The binder covers a mostly helical surface of the ribosomal processing cysteine protease Prp from Ruminococcus, where nonpolar side chains lie alongside a histidine, a tyrosine and acidic groups. It meets this surface with two helices of its own.

Target sequence: MTKVDFLLHDGLITGFTITDHAEYGEEGSDILCAAISSAAYMTVNTITDILGIVVGVEVKDGYMEVKLEEEDAPKAKTILDGFQLHIQGLKEEYDEFIKIKISEV

Starting binder: SSGSDSDEELEEEIELLEIAIAAFERGYELQEAAYEKAKKELKDAKDNGDDDDEIEELEAKVDGIYKALKAYKRTIKVLKELLEEKEEELS

In silico complex, binder last:
Amino acid sequence: MTKVDFLLHDGLITGFTITDHAEYGEEGSDILCAAISSAAYMTVNTITDILGIVVGVEVKDGYMEVKLEEEDAPKAKTILDGFQLHIQGLKEEYDEFIKIKISEV
Amino acid sequence: SSGSDSDEELEEEIELLEIAIAAFERGYELQEAAYEKAKKELKDAKDNGDDDDEIEELEAKVDGIYKALKAYKRTIKVLKELLEEKEEELS
């Protein structure tokens, strides 16, 4: 089970967290985790290297957290909305392996 | 500003969509390479008569990467449709 939590403020994505949980007997969860992580790093690298925005990134075992300053969220809206669309698409293929959450901050 | 301020906002939205599309297209290309590699690994394992458990694991890997490719194609399609809509608004 992989949980993707989108952090919203005033209707804009300001960050997200990815938490990975190993479940007994589940196959393909490592592939899903890799697909989510790859898309997440692509999203972050676009924000930092193309958009020139400073992004807070914390990575631990089974956990990734990405946060932007509220003032930067409007400029990163399109790529972050694209990432959310992508995660929703992965959930349609991997329904029982992904949980999507929206949290107001 | 009936058109001028709107046109500037549309031009900015178009640029951001182009950046996002390029990012997801790059992600698709990398995942496509992983898919081809995984398919070769599966074929080689079958040709070598590897264990059923190993073949099953490789089949799951190939299927999982294929599903990720489908997600990329959908994401890119949606973003390109939005781009076309914004370009039409900017007449």

Every structure and change in binding described here is computed, not measured. Each mutant is made from the reference, the best design so far, and compared with it. Substitutions are always in the binder, and target residues are identified as such.

What does A23->L/F24->L do to the starting design?

The mutant ranks far lower. On the first helix, A23 rests against target M42 and T46, while F24 touches target M42, I79, G82 and H86. The mutant cannot be placed reliably, so its contacts are unknown. Crowding at 23 and loss of the broad ring at 24 are both plausible causes.

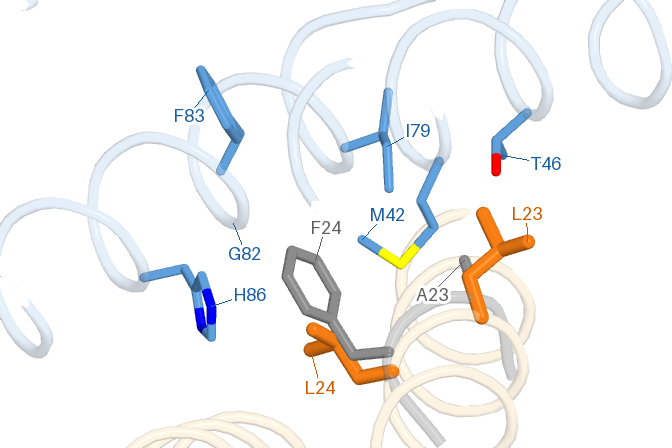
A23->L/F24->L laid onto the reference pose, with old side chains gray, new ones orange and target residues, including M42, T46 and H86, blue. Only one of the repeated predictions is pictured each time, with dashes for its possible hydrogen bonds; the text counts only contacts that most of the models share.

How does R74->W/V78->A, on the second helix, compare?

Predicted binding is much weaker. R74 forms a salt bridge with target E92, and V78 leans on target L85. Tryptophan lacks the charge and alanine has less reach, which may explain why no dependable complex emerges.

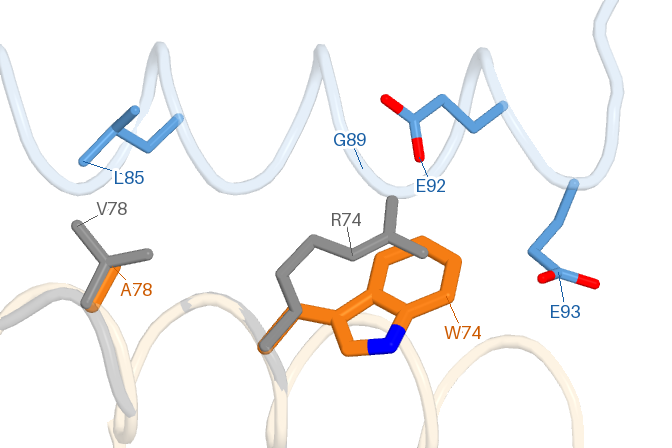
R74->W/V78->A beside target L85, G89 and E92.

What follows from Y28->K/Q31->F?

This mutant ranks higher and becomes the reference. On the first helix, Q31 has no lasting partner, whereas F31 lies against target A35 and S38. Binder I65 also gains contact with target I31. Position 28 makes no steady contact before or after, so the ring is the likelier contributor, though neither substitution is tested alone.

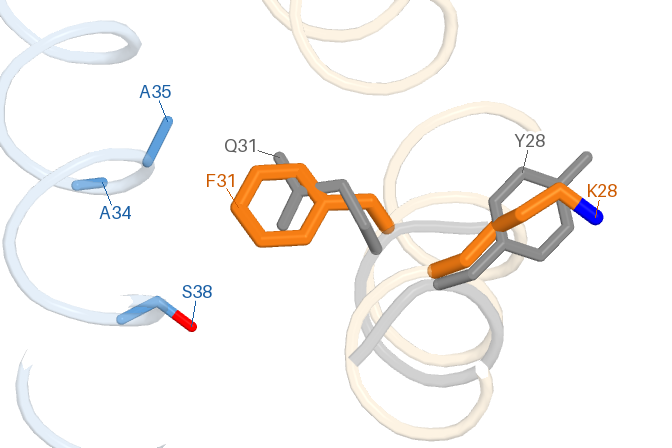
Y28->K/Q31->F with target A34, A35 and S38.

Where does G27->T/K67->H rank?

It ranks far worse, and its placement is uncertain. G27 only grazes target M42, while K67 lies along target E93 and Y94. Histidine may be a poor stand-in for lysine's long, flexible chain, or branched threonine may fit badly at 27.

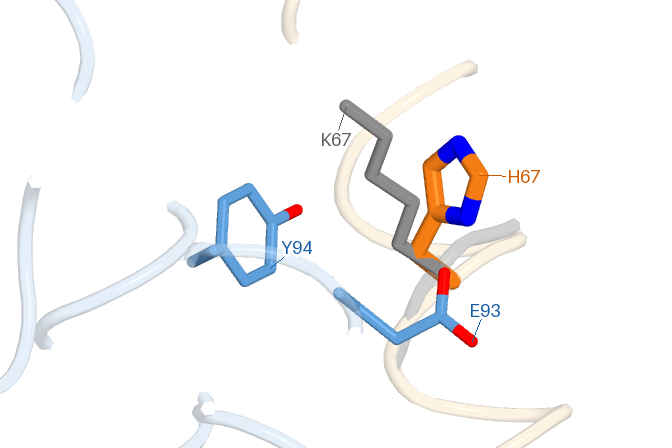
K67->H near target E93 and Y94.

Does A20->V/F24->M help or hurt?

The mutant is a much poorer predicted binder, with no trustworthy pose. A20 sits against target I79, where valine may need too much room. Methionine keeps position 24 nonpolar but gives up the rigid ring that reaches target M42 and H86.

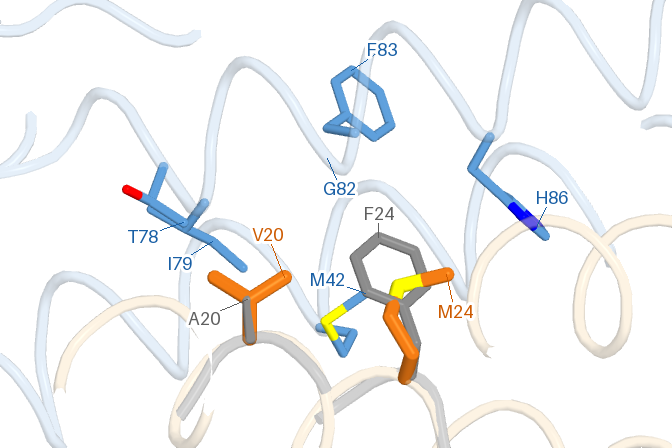
A20->V/F24->M among target M42, I79 and H86.

What happens with F24->N/R74->N?

It is predicted to bind far more weakly, and no clear pose results. In this reference, R74 both pairs with target E92 and hydrogen-bonds to the backbone of target L85. Short, neutral asparagine cannot keep the salt bridge, and at 24 it would bring a polar amide into largely nonpolar surroundings.

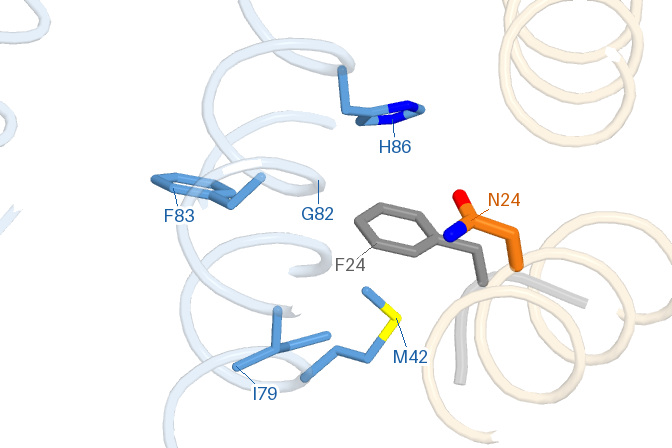
F24->N laid onto the reference pose, near target M42, I79 and H86.

How does I19->M/A60->N fare?

It ranks much lower. On the first helix, I19 touches target I50, and M19 extends this to target T46 and L51. On the second, A60 rests on target E27, which N60 hardly reaches, and binder E57 now lies near that same acid. Repulsion might contribute, but wider contact at 19 is evidently no guarantee.

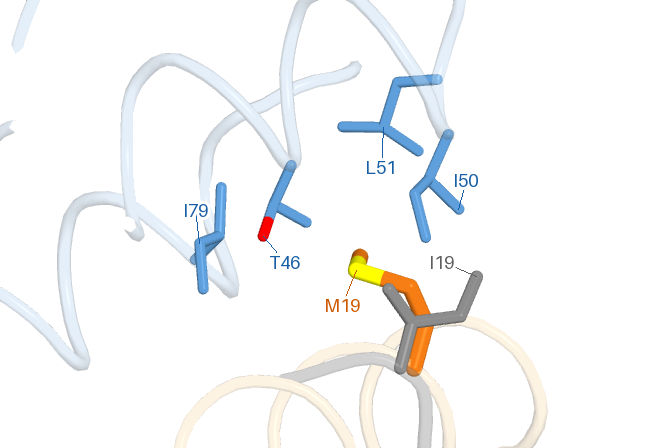
I19->M with target T46, I50 and L51.

And what of L16->M/I19->L?

Predicted binding is far weaker. M16 keeps the contact of L16 with target T78 and adds target L51, while L19 retains target I50 and adds target T46. These contacts do not explain the drop.

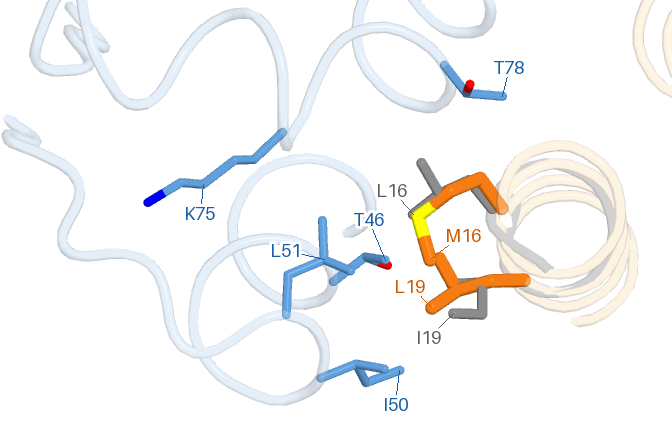
L16->M/I19->L beside target T46, I50, L51 and T78.

What is the effect of E56->W/Y72->R?

The mutant ranks much worse and cannot be positioned with confidence. E56 merely brushes target E27, whereas Y72 lies against target H86. Trading that aromatic contact for a charged side chain is a reasonable suspect, although the tryptophan may also matter.

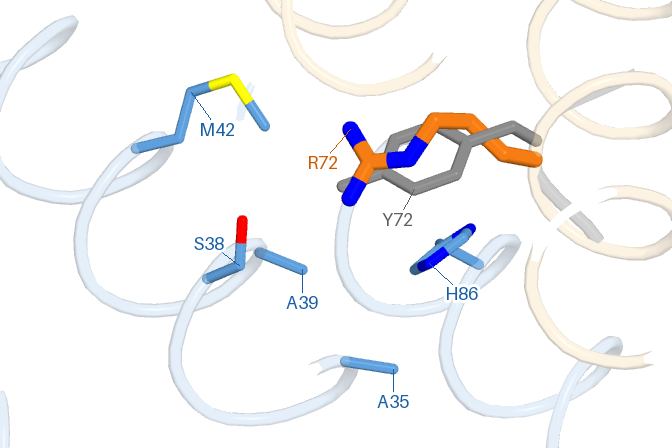
Y72->R near target S38, M42 and H86.

How does L17->I/A23->V measure up?

It is a far poorer predicted binder, without a reliable pose. L17 meets target T78, and A23 meets target M42. Both replacements branch close to the backbone, which helices tend to disfavor and which may hinder close packing.

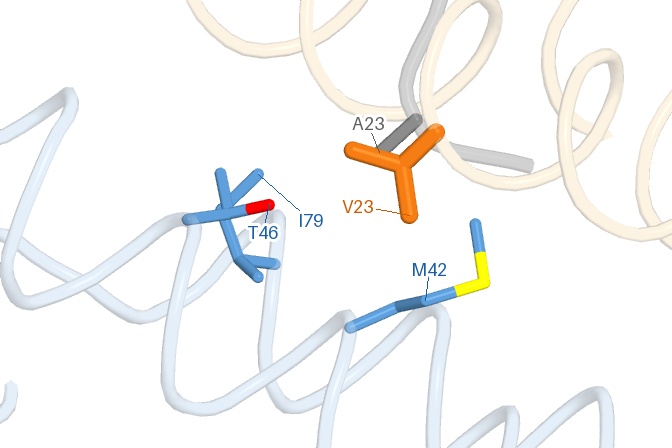
A23->V facing target M42, T46 and I79.

What comes of Y72->I/T75->I?

The pair ranks far lower, leaving the bound arrangement unresolved. Both original residues touch target H86, and T75 also hydrogen-bonds to it. Isoleucine offers neither a ring nor a hydroxyl, so it probably suits this histidine less well.

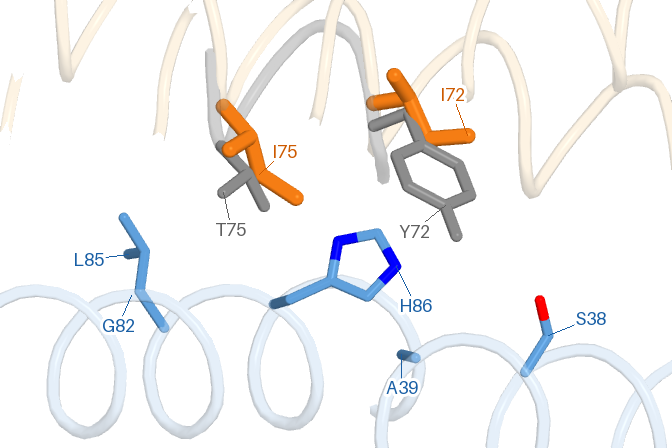
Y72->I/T75->I laid onto the reference pose, near target L85 and H86.

Which way does F24->L/Y72->E move the prediction?

Predicted binding becomes much weaker, with no credible pose. The substitutions remove two aromatic neighbors of target H86 together. Lost packing is a likely cause, and glutamate could add the cost of partly burying a charge.

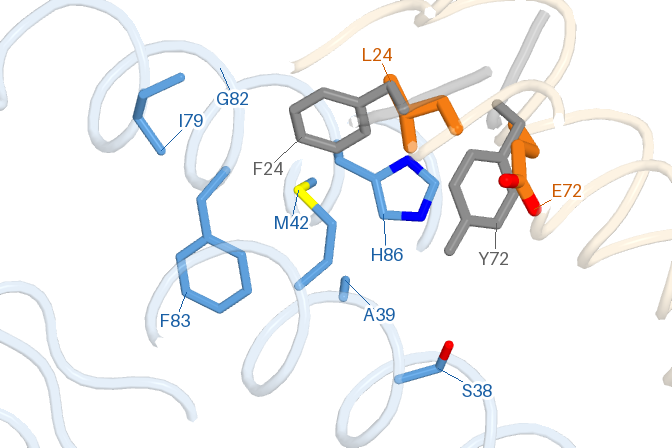
F24->L/Y72->E with target M42, G82 and H86.

What results from A23->L/K67->V?

This mutant ranks far worse, and its contacts cannot be assigned. Leucine may crowd target M42 where alanine fits, while valine is probably too short to follow lysine along target E93 and Y94.

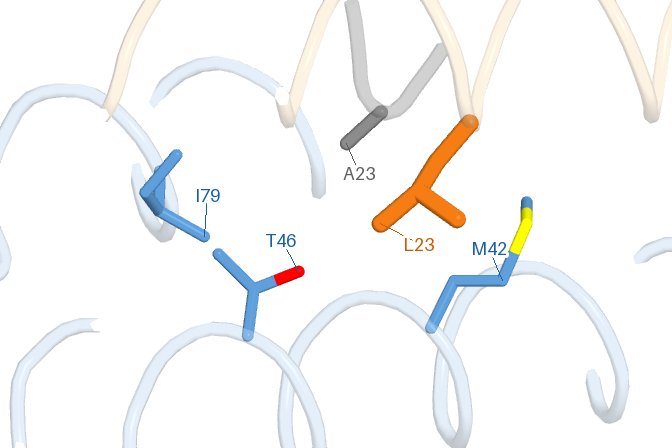
A23->L beside target M42, T46 and I79.

How does L16->Y/G27->N turn out?

It is predicted to bind more tightly, and both substitutions are carried forward. L16 touches target T78, but Y16 also reaches target L51 and K75. Where glycine scarcely meets target M42, N27 rests against it and hydrogen-bonds to the backbone of target S38. Binder F24 loses its contact with target I79. The broader ring and new polar link may together outweigh that loss, and position 27 clearly has room for a side chain.

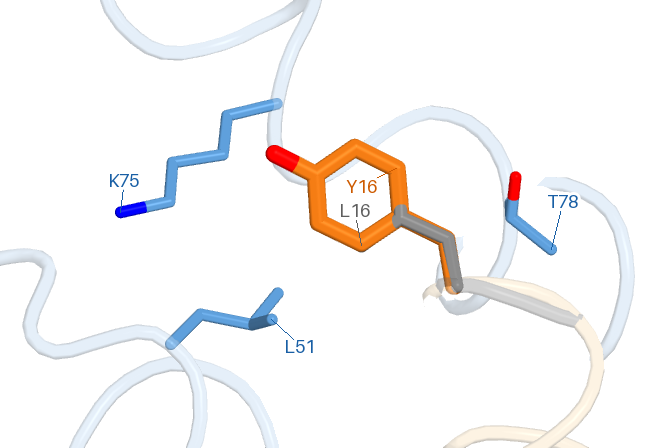
L16->Y with target L51, K75 and T78.

Where does F24->Y/A71->G stand?

It ranks much lower, with no convincing placement. F24 now contacts target M42, G82 and H86, where an added hydroxyl may be hard to accommodate. A71 nestles against target G89 and L90. Glycine removes its methyl group and may loosen the second helix.

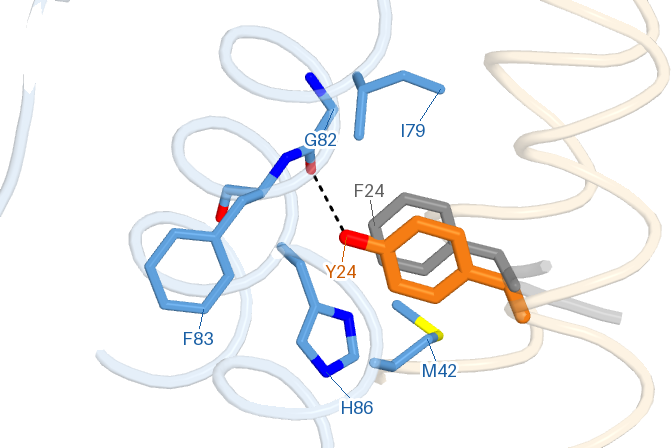
F24->Y among target M42, G82 and H86.

What does I65->F/A68->I bring?

The mutant is a better predicted binder and takes over as the reference. On the second helix, F65 touches target I31, as I65 does. A68 only skims target A35, H86 and L90, whereas I68 settles against target I31 and A35. Binder N27 also gains a hydrogen bond to target S38, where its earlier link is to the backbone. Fuller nonpolar packing is a plausible explanation, though the two substitutions cannot be separated.

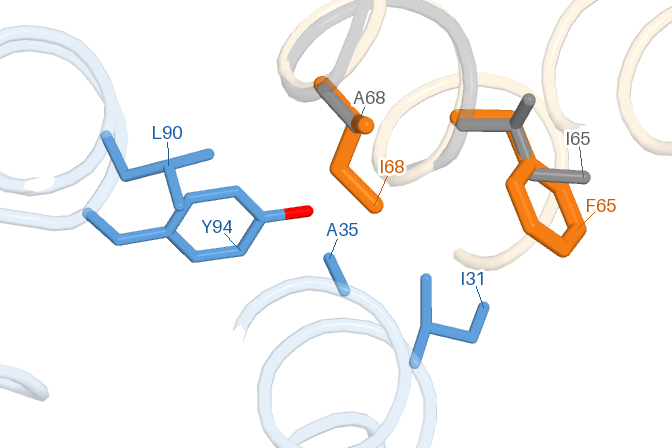
I65->F/A68->I near target I31, A35 and L90.

The best design overall carries L16->Y/G27->N/Y28->K/Q31->F/I65->F/A68->I. It ranks far higher than the start, and its interface is predicted with confidence.

Final binder: SSGSDSDEELEEEIEYLEIAIAAFERNKELFEAAYEKAKKELKDAKDNGDDDDEIEELEAKVDGFYKILKAYKRTIKVLKELLEEKEEELS

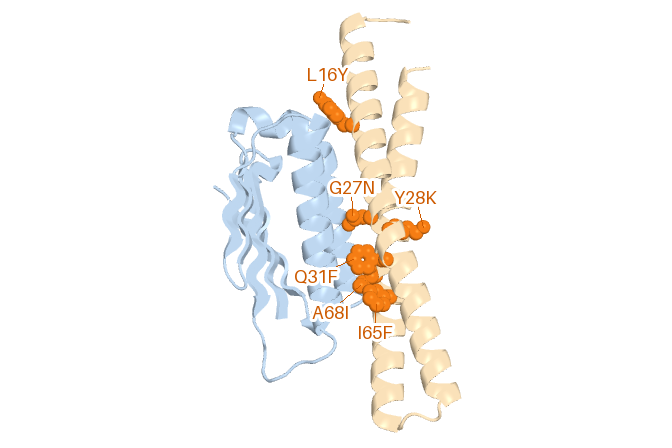
The whole final complex, with the target pale blue, the binder pale orange and side chains that differ from the start as orange spheres.

On the first helix, the predictions favor keeping phenylalanine at 24 against target M42, G82 and H86, with small residues at 20 and 23 and isoleucine at 19. On the second, they favor Y72 and T75 around target H86, R74 paired with target E92, a long side chain at 67 along target E93 and Y94, and compact nonpolar A71 and V78. All these preferences are inferred from paired substitutions.

Predicted gains come with fuller use of lightly engaged positions: aromatic rings at 16 and 31, a hydrogen-bonding amide at 27 near target S38, and larger nonpolar residues at 65 and 68 by target I31. The predictions disfavor enlarging the alanines at 20 and 23, replacing I19 even with similar residues, removing the charge at 74, and giving up the rings or hydroxyl that meet target H86.